# Redesigning a minibinder against a bacterial DUF4176 domain-containing protein

Target sequence: MDQQQKELWVTALTSSNLAEQETIPLLSELGLIFGGQPQLAQKVYRSFINQETSYEHKPRIGAIIHVAFDYEAGSVSFDWLKKQVSLTFSNFKYFMGLIDVIFTEIYPIGTIVELDEELLKDEIKGLFTIGELGLFVSIQGRKLTIPETQMFIDYVGSLWPFGLQAEVAPIYFNTMMIKKVIAEGPTNRYEEKYAYEVLRKRLVQEAKYSCTYL

Starting binder: RKTRERSETRPDGDTIYIFSVTDDDDDDDPRIRNVLIMNPNGLILKVLRADADTPEEAEKVLSYARTYKPR

Predicted structure:
Amino acid sequence: MDQQQKELWVTALTSSNLAEQETIPLLSELGLIFGGQPQLAQKVYRSFINQETSYEHKPRIGAIIHVAFDYEAGSVSFDWLKKQVSLTFSNFKYFMGLIDVIFTEIYPIGTIVELDEELLKDEIKGLFTIGELGLFVSIQGRKLTIPETQMFIDYVGSLWPFGLQAEVAPIYFNTMMIKKVIAEGPTNRYEEKYAYEVLRKRLVQEAKYSCTYL
Amino acid sequence: RKTRERSETRPDGDTIYIFSVTDDDDDDDPRIRNVLIMNPNGLILKVLRADADTPEEAEKVLSYARTYKPR
């Protein structure tokens, strides 16, 4: 994570109404930890989606972060450094979505990713009958805003190596579906500036977040 | 005008997200504008632009979403 992302995070968090002023410093530090470790943030959110009661992060160095999900109360509690903050489910989703839009890597157009077939139903796997070749997608669009909502879709693409075909629907997917990056697309100063100014900063300023966190 | 969201889970575990608009002074008349069918792991099965202003039109959109299967 770079200094621009950290500054965007602090500004966005302090201008939000996620929590009371005295808990903002704890949330800010937690956001930097999750933002610096994308797999950790995904595991926490996946635990919530799977309706688990808690998730515990045990770093090699430092204090344990305990996340508790209370489905009766509709709240999520973070315990770290003998301090606690609780968020409603709605605020938790916004918190995780804000971390995602600010810190998650945005792959360039033309990146080829493998989607995790283990996360697909058998009937969906049949649509991608490629023998032993994995489910590969070439990224052709990023952070696609849905009109009249506060949501965006992380990616759209087509099956690699076949590309776009008139009779084949494009594939819409969120970052959590990505198993691994096969080949990164080209990048330069213009692409990097666009990704930061439009696909992070502007979306944060417009209070938009990934449909992952619906 | 205001944007409103609701959802329902299909028997297969995928979720239908329904995005509606209302007039500022009439929260009881939501009109559907977008429907998203998504599995919990982040594959979006369908992005449907819809203009359903009446209960009959809304039921047609929802019936379609409830039975939709990718080809």

All structures here were computed, so every effect on binding is a prediction, not a measurement.

## E5F and Y17F

Phenylalanine replaced the binder's E5 on strand 1, which grazed target L214, and Y17 on strand 2, which rested against it. With these substitutions, predicted binding suffered badly, and the starting design remained the incumbent. The mutant could not be placed reliably on the target, leaving no contacts to explain the loss.

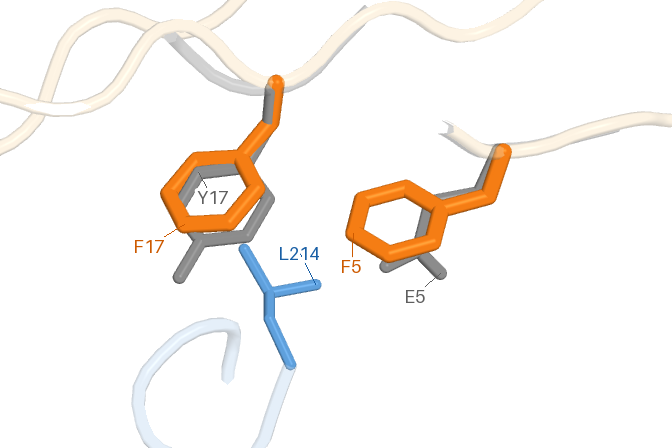
E5F and Y17F near target L214, with old side chains gray, new ones orange and target residues blue. Each close-up shows one of several predicted models, with close polar atoms joined by dashes; a bond that most other predictions lack is treated as absent in the text.

## V21K and N39Y

The binder's V21, on strand 2, lay against target E148, while loop residue N39 brushed target L119. With both substitutions present, the modelled hold loosened. K21 formed a salt bridge with E148, and Y39 reached target L120, K121 and I124. However, binder R1 and D12 lost their salt bridges, suggesting that the new contacts came at the expense of existing ones.

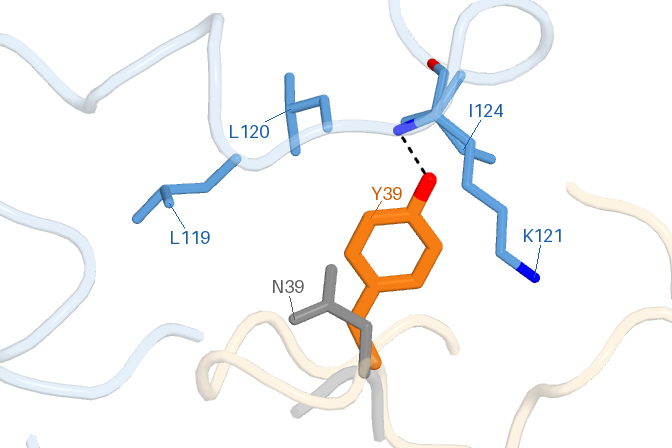
N39Y with target L119, L120, K121 and I124.

## E5K and L43M

The binder's E5 only skimmed target L214, and its loop residue L43 touched target L120 and M177. This mutant gained predicted affinity and became the incumbent. K5 settled against L214, while M43 kept leucine's partners and added target I124. Flexible methionine may fit this hydrophobic patch better, although neither substitution was tested alone.

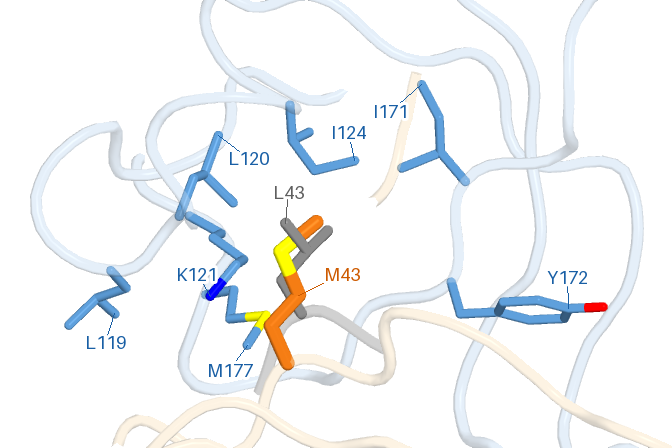
L43M with target residues including L120, I124 and M177.

## N39W and N41W

Tryptophan replaced two binder loop residues: N39, hydrogen-bonded to the backbone of target L119, and N41, which leaned on that leucine. Computed binding afterward was weaker. Both kept those contacts, with W39 adding target K121 and W41 adding target R46 and N50. Yet binder M43 lost target I124, so the bulky rings may have unsettled the loop.

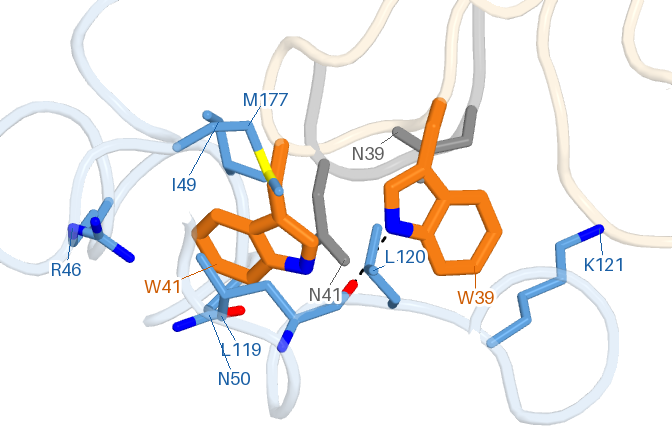
N39W and N41W with target residues including R46, N50, L119 and K121.

## D14V and N41D

On strand 2, binder D14 formed a salt bridge with target K121, while N41 adjoined target L119. In this mutant, the predicted interaction was weakened. D41 still touched L119, but V14 had no lasting partner, and binder D12 also lost its bridge to K121. Losing both acidic partners of that lysine probably contributed.

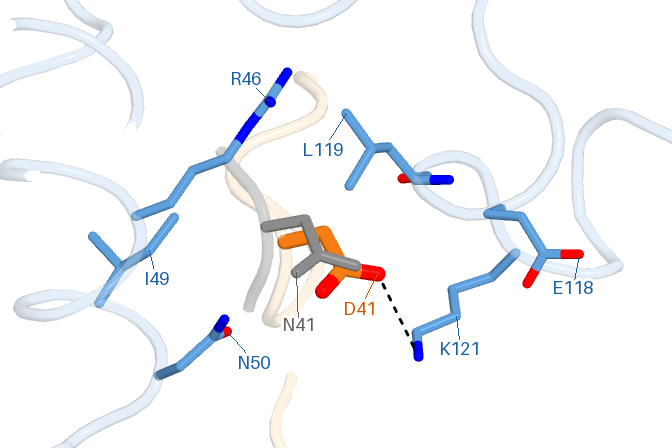
N41D with target residues including R46, E118 and L119.

## M43I and P70A

The binder's M43 contacted target L120, I124 and M177, and P70, near the C-terminus, met target E123 and I124. Carrying both substitutions, the binder was predicted to bind far worse than the incumbent. I43 traded I124 for target L119, and A70 kept only I124. Branched isoleucine may lack methionine's reach, while alanine offers less surface than proline.

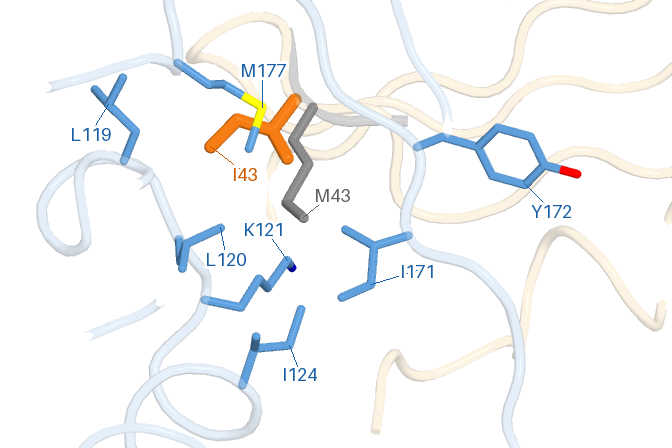
M43I with target residues including L119, L120, I124 and M177.

## M43L and R49E

The binder's M43, in the hydrophobic patch, reverted to leucine, and R49, lying against target P147 from strand 4, reversed its charge. Predicted binding suffered. L43 touched target E123 instead of I124, and E49 made no persistent contact. Either loss could have mattered, and glutamate may be unwelcome near the target's acidic E148.

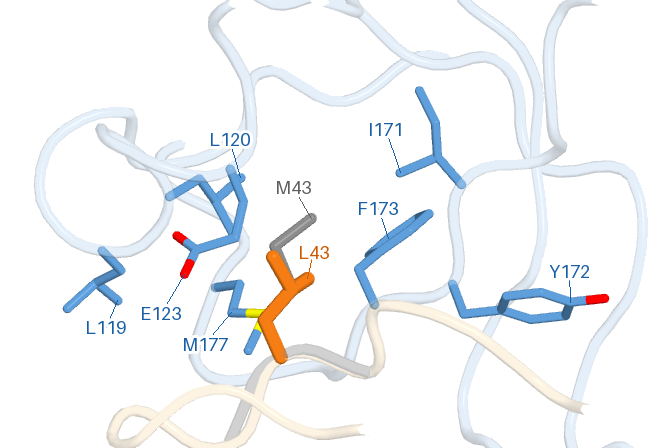
M43L with target residues including L120, E123 and M177.

## I44M and P70A

Binder loop residue I44 nestled against target I153, Y172 and C211, while P70 bordered target E123 and I124. With this pair in place, the computed grip slackened. M44 kept the same partners, whereas A70 again lost E123. Trimming the proline is a plausible cause, but a poorer fit at position 44 could not be excluded.

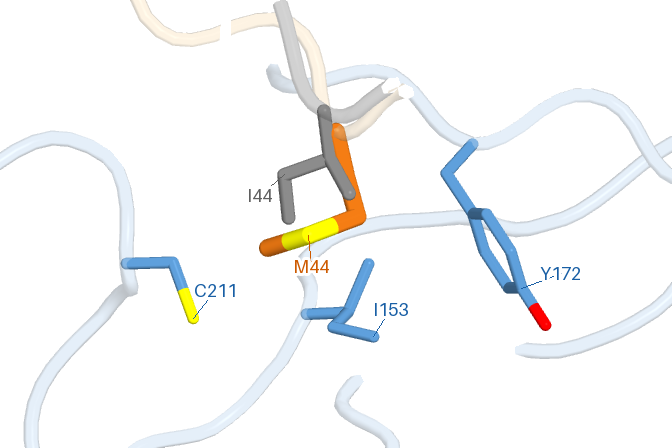
I44M with target I153, Y172 and C211.

## G42R and I44V

Binder loop residue G42 offered only a backbone hydrogen bond to target N174, while I44 touched target I153, Y172 and C211. The mutant was predicted to gain affinity and became the incumbent. R42 kept the backbone bond, lay along target I49 and T212, and hydrogen-bonded to the backbones of target T212 and L214. V44 retained isoleucine's partners. Arginine's long, hydrogen-donating side chain plausibly helped by reaching unused surface, though valine's share was not isolated.

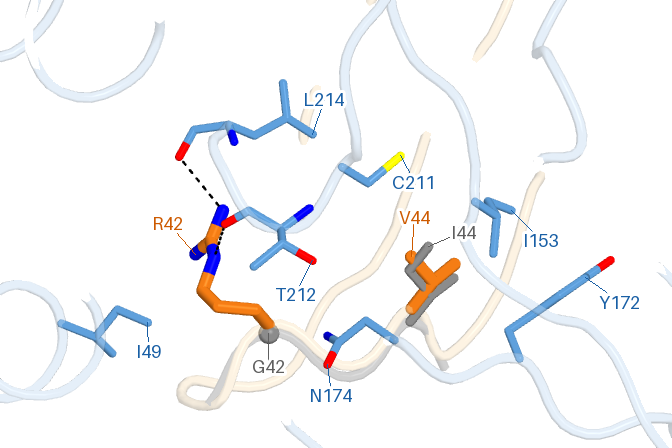
G42R and I44V with target residues including I49, Y172, N174, T212 and L214.

## R42G and M43L

Two binder residues reverted: R42, which reached target I49, T212 and L214, and M43, which touched target L120, I124 and M177. Modelled binding after these reversions was much weaker. G42 retained only the backbone bond to target N174, and L43 lost I124. The shorter residues probably left both patches less well covered.

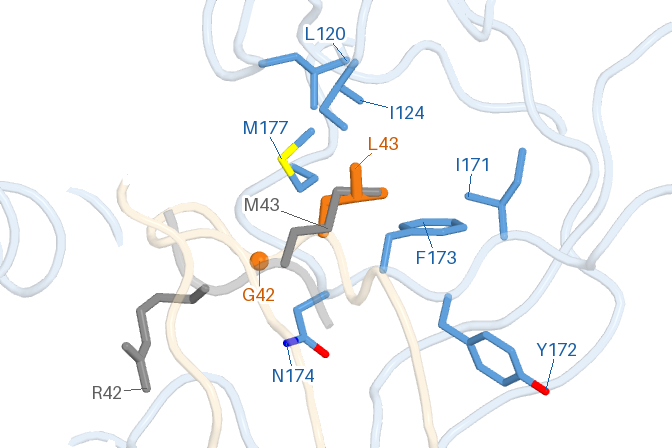
R42G and M43L with target residues including L120, I124, N174 and M177.

## T3V and L45Y

The binder's T3, on strand 1, scarcely reached target E148, and L45, on strand 4, rested on target K121. In this mutant, the computed interaction was strengthened, making it the incumbent. V3 made fuller contact with E148, and Y45 stayed against K121, although binder V44 lost target I153 and Y172. Valine suits strands and aromatic rings can cradle lysine, but the contacts did not clearly explain the gain.

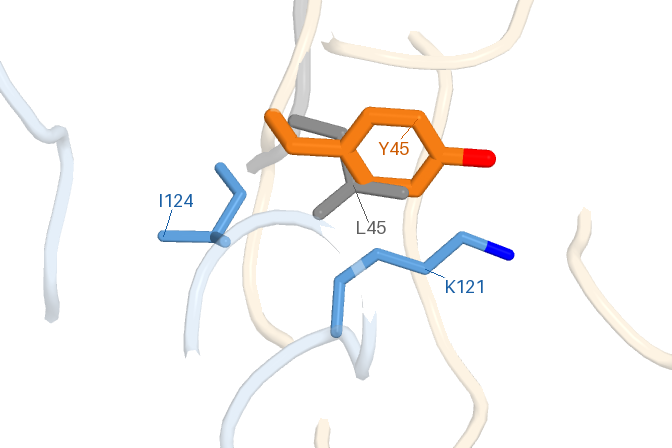
L45Y with target K121 and I124.

## F19L and V44A

From strand 2, binder F19 covered target T149, M151 and L214, while V44 touched target C211. Carrying the smaller residues, the binder was expected to bind far worse than the incumbent. No dependable arrangement of the complex emerged. Removing hydrophobic bulk at both sites may have undermined the interface or the binder's fold.

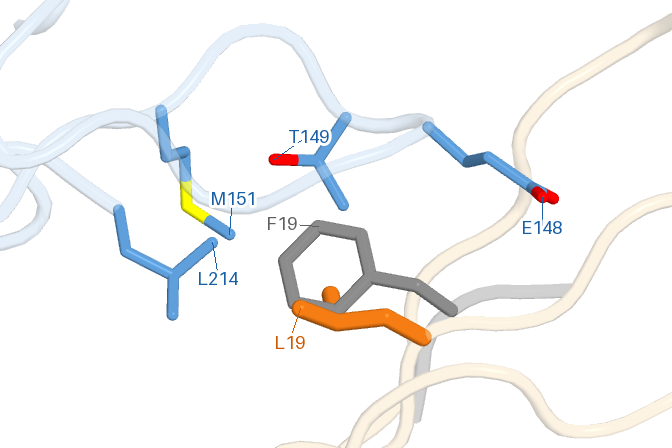
F19L with target E148, T149, M151 and L214.

## D12Q and P70K

Binder loop residue D12 formed a salt bridge with target K121, and P70 sat against target K121, E123 and I124. For this pair, predicted binding suffered heavily. K70 gained a salt bridge with E123 but lost proline's other partners. Q12 disengaged, and binder D14 lost its bridge too. The new charge pair apparently could not replace the network around K121.

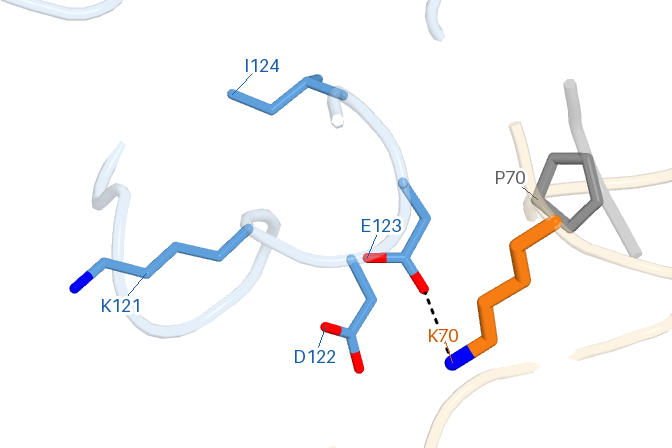
P70K with target K121, D122, E123 and I124.

## R42G and M43K

The binder's R42 spanned target I49, T212 and L214, while M43 lay among target L120, K121, I124 and M177. Once both were replaced, the modelled hold loosened sharply. G42 kept only its bond to target N174, and K43 touched just L120 and M177. Losing arginine's contacts and putting a charge in a hydrophobic patch were both plausible costs.

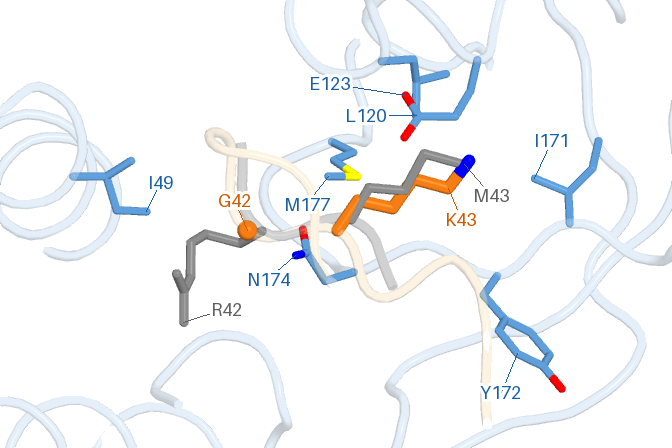
R42G and M43K with target residues including I49, L120, N174 and M177.

## M43L and Y45N

Leucine again replaced binder M43 in the hydrophobic patch, and asparagine replaced binder Y45, which flanked target K121. The mutant lost much of its predicted affinity. L43 retained only target I124, which N45 merely grazed. Neither touched K121, suggesting that this stretch no longer fitted closely.

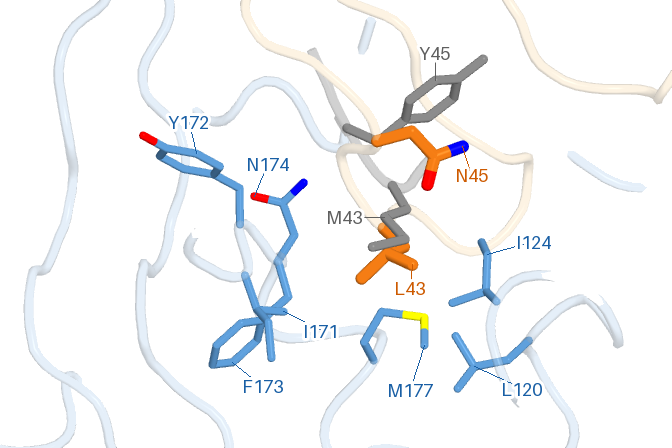
M43L and Y45N with target residues including L120, I124 and M177.

## R42W and K69G

The binder's R42 hydrogen-bonded to the backbones of target T212 and L214, while K69, near the C-terminus, brushed target E123. Computed binding after these substitutions was far weaker. W42 contacted the target's Y45, I49, M176 and T212 but lacked those hydrogen bonds, and G69 had no stable partner. Aromatic bulk seemingly could not replace arginine's polar contacts, though glycine may also have loosened the tail.

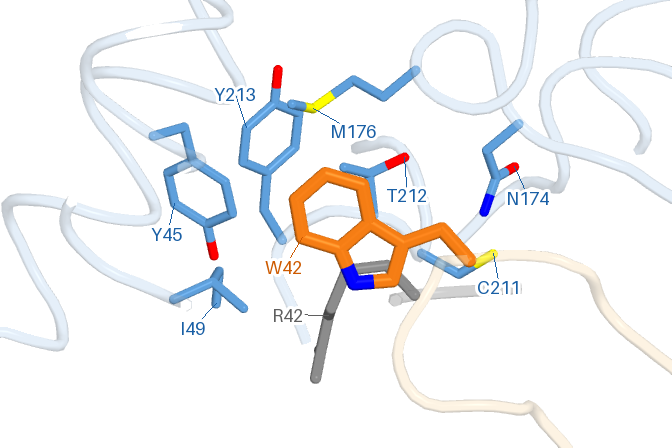
R42W with target residues including Y45, I49, M176 and T212.

## L36D and N39D

On strand 3, binder L36 touched target I146, while N39 hydrogen-bonded to the backbone of target L119. Carrying both aspartates, the binder was predicted to bind far worse than the incumbent. Its placement was too uncertain to assign contacts. Aspartate is probably a poor partner for hydrophobic I146, and its charged side chain cannot donate a hydrogen bond as asparagine's can.

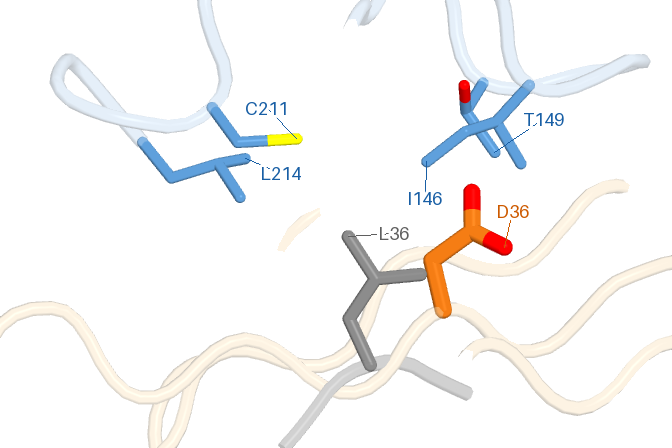
L36D, overlaid on the incumbent's pose, with target I146, T149, C211 and L214.

## What this target wants from a binder

The best design combined T3V, E5K, G42R, L43M, I44V and L45Y. It had a confidently modelled interface and was predicted to bind far better than the start.

Final binder: RKVRKRSETRPDGDTIYIFSVTDDDDDDDPRIRNVLIMNPNRMVYKVLRADADTPEEAEKVLSYARTYKPR

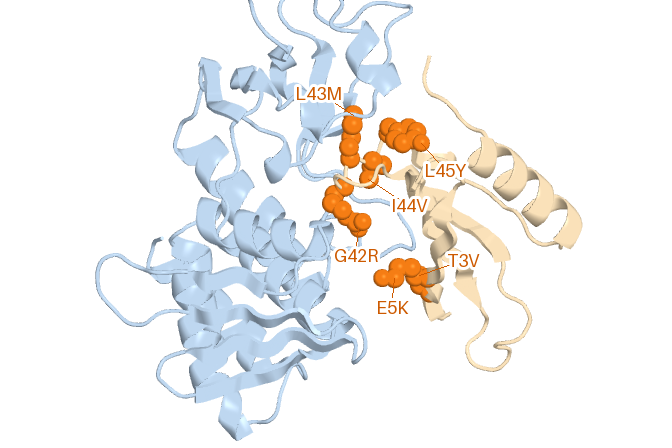
The final complex, with the target pale blue, the binder pale orange and side chains that differ from the start as orange spheres.

Because substitutions came in pairs, preferences at single positions are inferences. The predictions favor a binder loop with arginine at 42, reaching the target backbone at T212 and L214, and methionine at 43, covering target L120, I124 and M177. Around target K121, they favor acidic binder residues at 12 and 14, tyrosine at 45 and proline at 70. They also favor keeping the binder's F19, L36 and V44 against target M151, I146 and C211, respectively, with V3 beside target E148.

The predictions disfavor shrinking these hydrophobic side chains, putting charges against hydrophobic patches, and replacing the binder's N39 and N41 with bulky or acidic residues. New contacts tended not to improve predicted binding when they disturbed the salt bridges to target K121 or the fit of binder M43.